Biochemist: The target is a DNA-binding transcriptional regulator from Bacteroidota, with an XRE-family helix-turn-helix domain.

Target sequence: MKINRLKAVLAEKSKTNKWLANQLGRSESTISRWCTNEIQPSMDTFVEIAQLLNIDVKELINSTKN

Starting minibinder: SPVEAVLARLKNFVENADSFSSKEALKTRAEELKAEAKSIIEDLLAADDPESLRSLKKAWTHYNKIQRKEHAAQDGGEELDDADDDDDDN

A model of the two together, with the target as the first chain:
């Protein structure tokens, strides 16, 4: 079970990894690793992503209580 | 509190990851703790107070460190090269 929904959220907003990389000043490689959940961005970075996408940061995290 | 109990367990794992007798034991414990961390992260995201935000950042940071320890135990032994803002001494 992957903890972050970044890939899904970007697809829902019709945004690319390239777009996000450009917005954050990061490499596309870094964004790809976030999307596969190989690594996680910091919480500060997630807040920034949420602001860029005009969403609540909660949408970036998969909700499973079990 | 349940949140503080989980944070303590996460921190203990991060500090003692080298003490595991096998990669399998480390991976099993890491997965258990990642599940606990995810649960409190969801709860903390629902709260709006400053203390919950501070705890959220701690839980997220520990989750990332646990994932890195688990990844390093798989082989390759490399630190993931994306040192994303993680304040290493926290």
């Amino acid at each position: 079970m992957k903890i972050n929904r970044l890939k899904a959220v970007l697809a829902e907003k019709s945004k690319t990894n390239k777009w996000l990389a450009n917005q954050l000043g990061r490499s596309e490689s870094t964004i790809s690793r976030w999307c596969t959940n190989e690594i996680q961005p910091s919480m500060d970075t997630f807040v920034e992503i949420a602001q860029l996408l005009n969403i609540d940061v909660k949408e970036l995290i998969n909700s499973t209580k079990n | 509190s349940p949140v503080e109990a989980v944070l303590a367990r996460l921190k203990n794992f991060v500090e003692n990851a080298d003490s595991f007798s096998s990669k399998e034991a480390l991976k099993t414990r890491a997965e258990e703790l990642k599940a606990e961390a995810k649960s409190i992260i969801e709860d903390l995201l629902a709260a709006d107070d400053p203390e919950s935000l501070r705890s959220l950042k701690k839980a997220w940071t520990h989750y990332n460190k646990i994932q890195r320890k688990e990844h390093a135990a798989q082989d390759g032994g490399e630190e993931l090269d994306d040192a994303d803002d993680d304040d290493d001494d926290n």

What is the site like?

Structural biologist: It spans helices and loops, mixing a hydrophobic patch with charged side chains and exposed backbone. All structures and outcomes here are computed predictions, not measurements.

Biochemist: What happens when the binder takes K38L and L80Q?

Structural biologist: Lys38, in helix 2, rests against target Ile3, and Leu80, in the tail, against target Ile39. The modelled interface deteriorates sharply, leaving no reliable pose. Either change could be responsible.

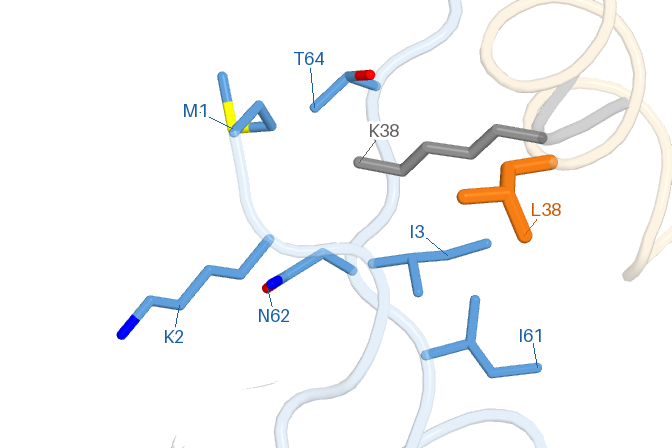
K38L near target Ile3, Asn62 and Thr64, with the old side chain gray, the new one orange and target residues blue. The close-ups each come from a single predicted structure, whose polar contacts are dashed; a bond that most other predictions lack is treated as absent in the text.

Biochemist: And E42G, Q67N, D82Q and D84S?

Structural biologist: Glu42 hydrogen-bonds to the target backbone at Thr64, and Gln67 at Asn37 and Glu38. Asp82 and Asp84 pair with target Arg33 and Arg26. This mutant's modelled interface deteriorates greatly, and its placement is uncertain. Removing two salt bridges may contribute.

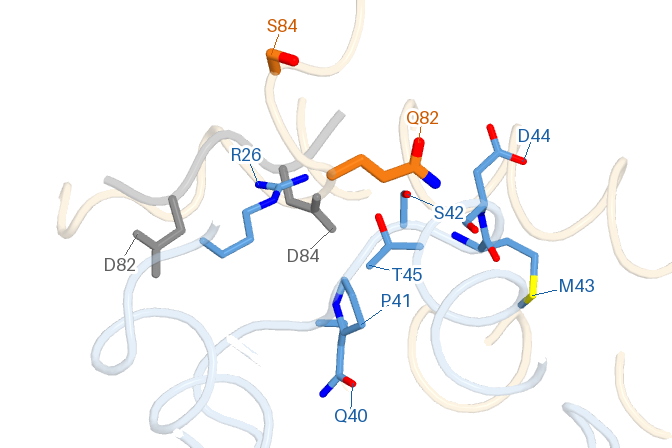
D82Q and D84S with target Arg26, Pro41, Ser42 and Thr45.

Biochemist: What about K38V, W60Y, Q74F and D89N?

Structural biologist: Lys38 touches target Ile3, while Trp60, in helix 3, nestles among target Ile3, Met43, Phe46 and Ile61. Gln74 and Asp89 have no steady partners. Again the modelled interface deteriorates severely, without a dependable pose. Tyrosine may underfill the tryptophan's space, though that change is not isolated.

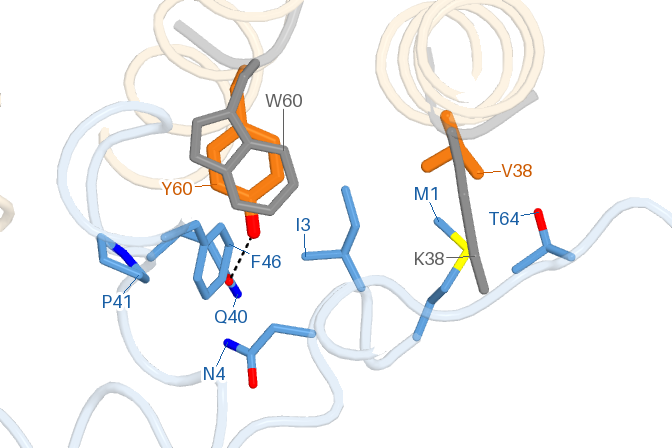
W60Y and K38V with target Ile3, Pro41 and Phe46.

Biochemist: How do K38L, K57M, N64H and D82Q fare?

Structural biologist: The original residues meet target Ile3, Asp44, Gln40 and Arg33, respectively. A large deterioration of the modelled interface follows, and no convincing arrangement emerges. Losing the charge pairs of Lys57 and Asp82 is one possible cause.

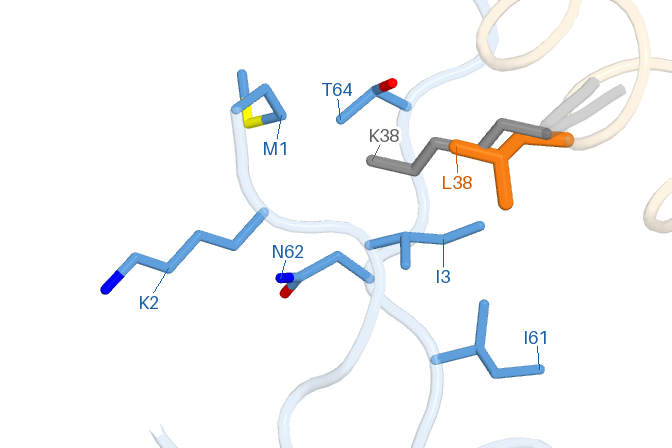
K38L beside target Ile3, Ile61 and Thr64.

Biochemist: What do K38H and Y63L do?

Structural biologist: Lys38 and Tyr63, from helices 2 and 3, both lean on target Ile3. The modelled interface improves, making this the best design so far. In a shifted pose, His38 touches target Ile3 and Thr64 and hydrogen-bonds to the backbone of target Asn62, while Leu63 has no steady contact here. The new bond may help, but the two changes cannot be separated.

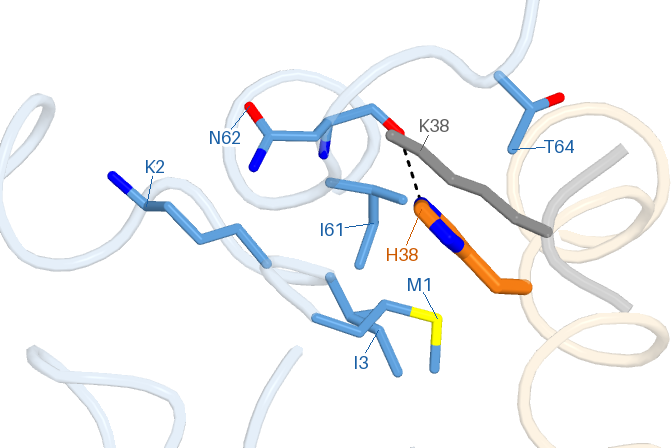
K38H with target Ile3, Asn62 and Thr64.

Biochemist: On that background, what about I41Y and K57R?

Structural biologist: Ile41 lies against target Met43 and Ile61, and Lys57 forms a salt bridge with target Asp44. The modelled interface deteriorates markedly, with no trustworthy pose. Both replacements are larger and might crowd this surface.

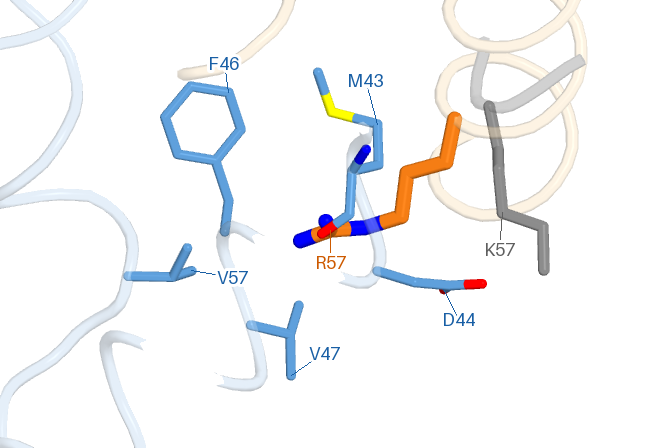
K57R near target Met43 and Asp44.

Biochemist: And H71Y alone?

Structural biologist: His71, in helix 3, hydrogen-bonds to target Glu38. With tyrosine the modelled interface improves, and the change is kept. Tyr71 instead lies against target Arg33 and hydrogen-bonds to it, while binder Asp75 loses its salt bridge there. The longer aromatic side chain probably suits arginine, offering both a flat face and a hydroxyl.

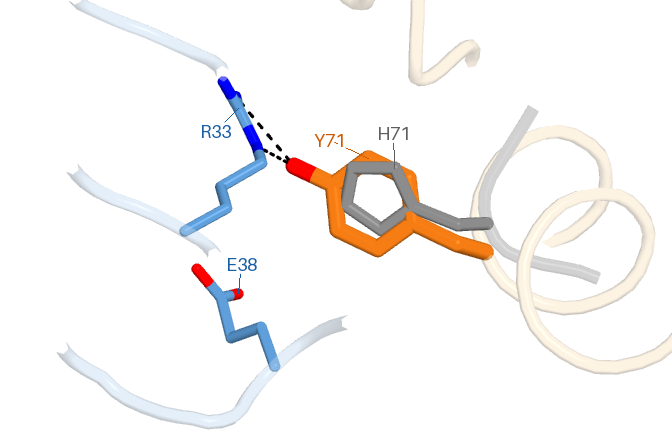
H71Y with target Arg33 and Glu38.

Biochemist: What does A46E do?

Structural biologist: Ala46, in helix 2, only grazes target Lys58. The modelled interface is essentially unchanged, so alanine stays. Glu46 gains a salt bridge with that lysine, perhaps offset by the lost hydrogen bond from binder Asp81 to target Thr30.

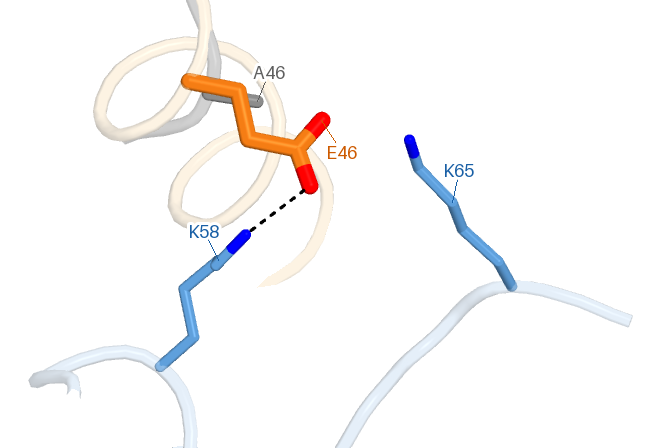
A46E with target Lys58 and Lys65.

Biochemist: And A46I?

Structural biologist: From the same glancing contact with target Lys58, the modelled interface deteriorates drastically. The binder cannot be placed reliably. Since glutamate fits, size alone seems an unlikely cause; isoleucine's branching or hydrophobicity may be the trouble.

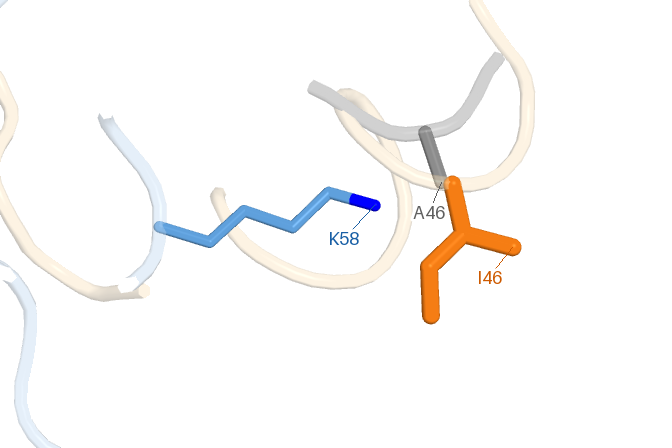
A46I beside target Lys58.

Biochemist: What about E79D?

Structural biologist: Glu79, in the tail, just brushes target Arg33. The modelled interface deteriorates. The shorter Asp79 has no steady partner, and binder Tyr71 gains contact with target Glu38. These small differences do not really explain the result.

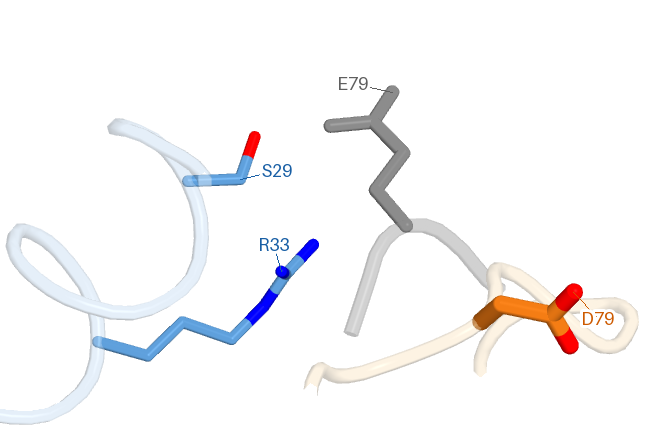
E79D with target Ser29 and Arg33.

Biochemist: How does the mutant with A35K, S39K, L45F and D86P do?

Structural biologist: In helix 2, the Ser39 backbone hydrogen-bonds to target Thr64, and Leu45 touches target Val57 and Lys58. Ala35 and Asp86 lack steady contacts. Here the modelled interface improves, and all four changes enter the best design so far. Phe45 keeps leucine's partners and adds target Met43 and Ile61. Lys39 rests on target Thr64, Lys35 skims target Met1, and Pro86 stays unengaged. Fuller coverage of the hydrophobic patch is a plausible reason, though no mutant isolates it.

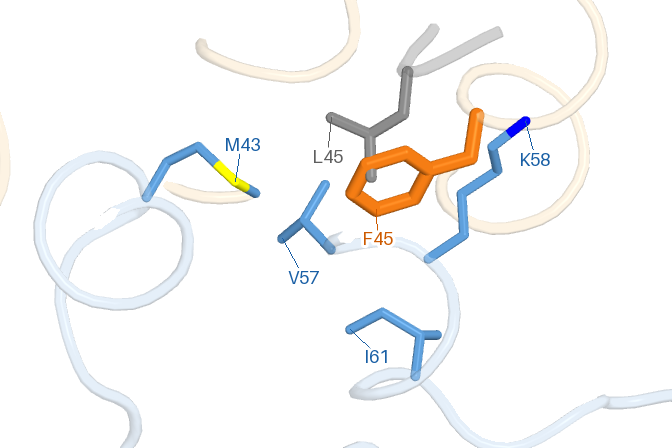
L45F among target Met43, Val57, Lys58 and Ile61.

Biochemist: What follows from Q67Y and Y71E?

Structural biologist: Gln67 hydrogen-bonds to target Gln40 and the Asn37 backbone, while Tyr71 contacts target Arg33, Glu38 and Ile39. The modelled interface deteriorates steeply, and the pose becomes uncertain. Tyrosine may not reproduce glutamine's bonds, and the new glutamate could repel target Glu38.

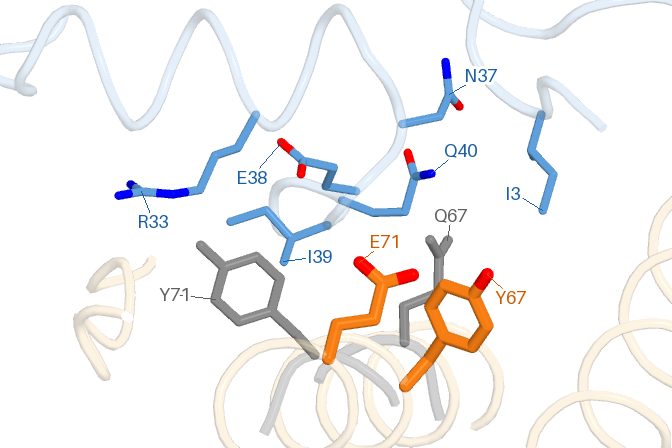
Q67Y and Y71E with target Arg33, Asn37, Glu38 and Gln40.

Biochemist: And A83D?

Structural biologist: Ala83, in the tail, makes marginal contact with target Arg26. The modelled interface holds about level, and the change is not kept. Asp83 finds no lasting partner, suggesting that merely placing an acid near arginine is not enough.

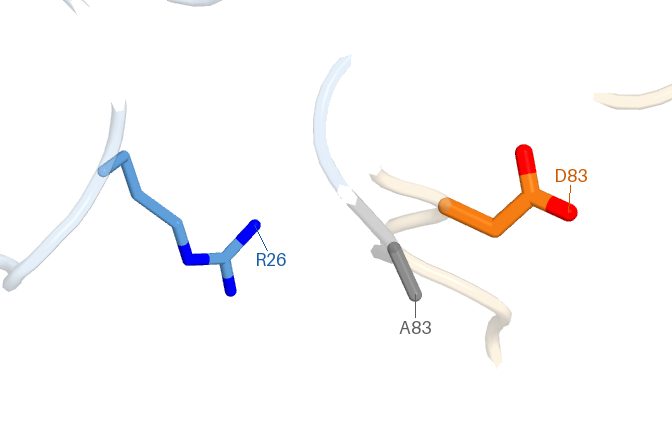
A83D near target Arg26.

Biochemist: What about Y71H, E78V, D82G and D84N?

Structural biologist: Tyr71 and Glu78 engage target Arg33, and Asp82 hydrogen-bonds to target Ser27 and Thr30. Asp84 pairs with target Arg26 and bonds to target Ser42 and Thr45. The modelled interface deteriorates. The pose moves, and none of the replacements holds a steady contact, probably in part because three acids facing a basic surface are gone.

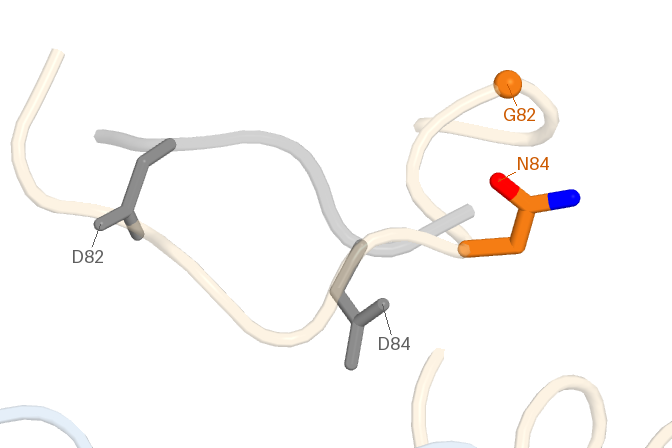
The binder changes D84N and D82G in close-up.

Biochemist: What happens with L44N and A46E together?

Structural biologist: Neither Leu44 nor Ala46 steadily touches the target at this stage. The modelled interface nevertheless deteriorates heavily. Glu46 again pairs with target Lys58. Because A46E is neutral on an earlier background, suspicion falls on L44N, which may disturb helix 2 or the binder's own core.

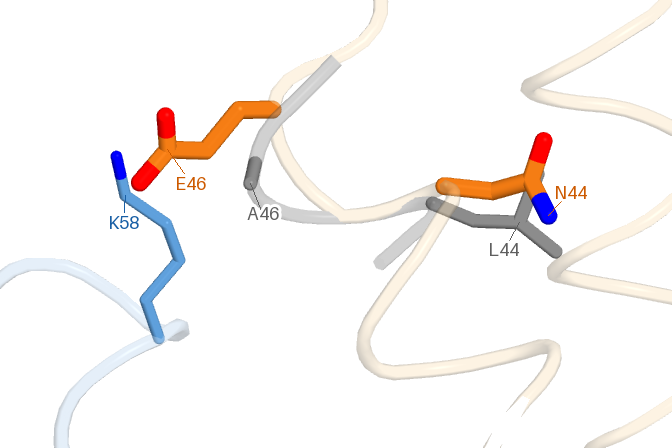
A46E and L44N with target Lys58.

Biochemist: And H38Q?

Structural biologist: His38 touches target Ile3, Asn62 and Thr64, bonding to the Asn62 backbone. With glutamine, the modelled interface deteriorates sharply. Gln38 still reaches target Ile3 and Thr64 but loses Asn62, and binder Tyr71 loses its hydrogen bond to target Arg33. Histidine's rigid ring seems to combine packing with a well-aimed bond in a way that flexible glutamine and lysine do not.

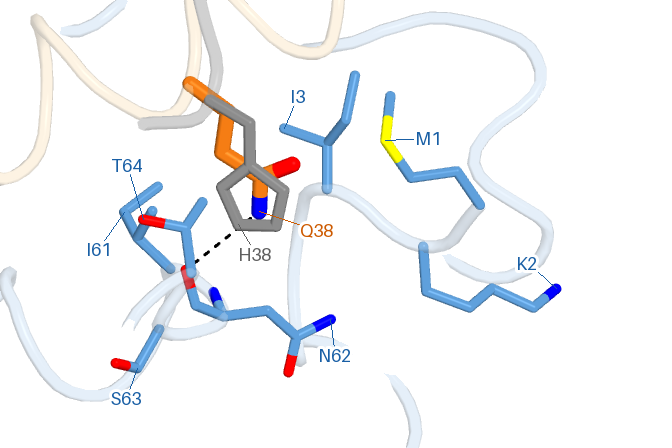
H38Q with target Ile3, Asn62 and Thr64.

Biochemist: Which design is best overall?

Structural biologist: The one carrying A35K, K38H, S39K, L45F, Y63L, H71Y and D86P. Its modelled interface is greatly improved over the start and is predicted with confidence.

Final sequence: SPVEAVLARLKNFVENADSFSSKEALKTRAEELKKEAHKIIEDLFAADDPESLRSLKKAWTHLNKIQRKEYAAQDGGEELDDADDPDDDN

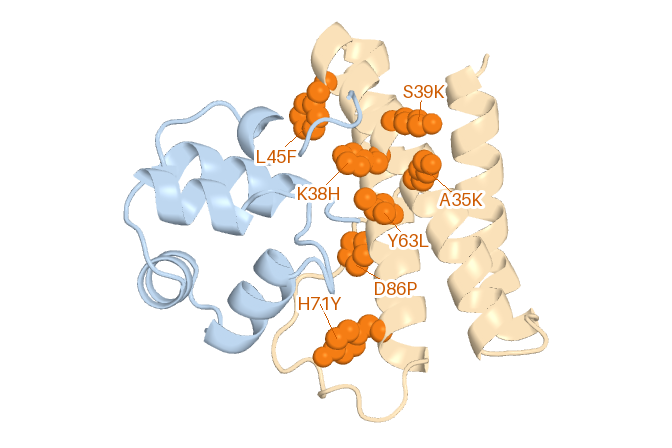
The whole final complex, with the target pale blue, the binder pale orange and side chains that differ from the start as orange spheres.

Biochemist: So what does this target want from a binder?

Structural biologist: The predictions favor large aromatics, Trp60 and Phe45, over the patch around target Met43 and Ile61, although neither position is changed alone. Single changes support His38, bonding to the backbone of target Asn62, and Tyr71, lying against target Arg33. Around these, the favored design uses polar Glu42, Asn64 and Gln67 to hydrogen-bond to target backbone. Its acidic tail sets Glu78, Asp81, Asp82 and Asp84 against the surface bearing target Arg26 and Arg33.

The predictions argue against isoleucine at binder position 46, glutamine at 38 and aspartate at 79. More tentatively, they discourage stripping those tail acids, enlarging positions 41 and 57 together, or making Leu44 polar. Extra acids at the rim bring no predicted gain, even when one forms a salt bridge.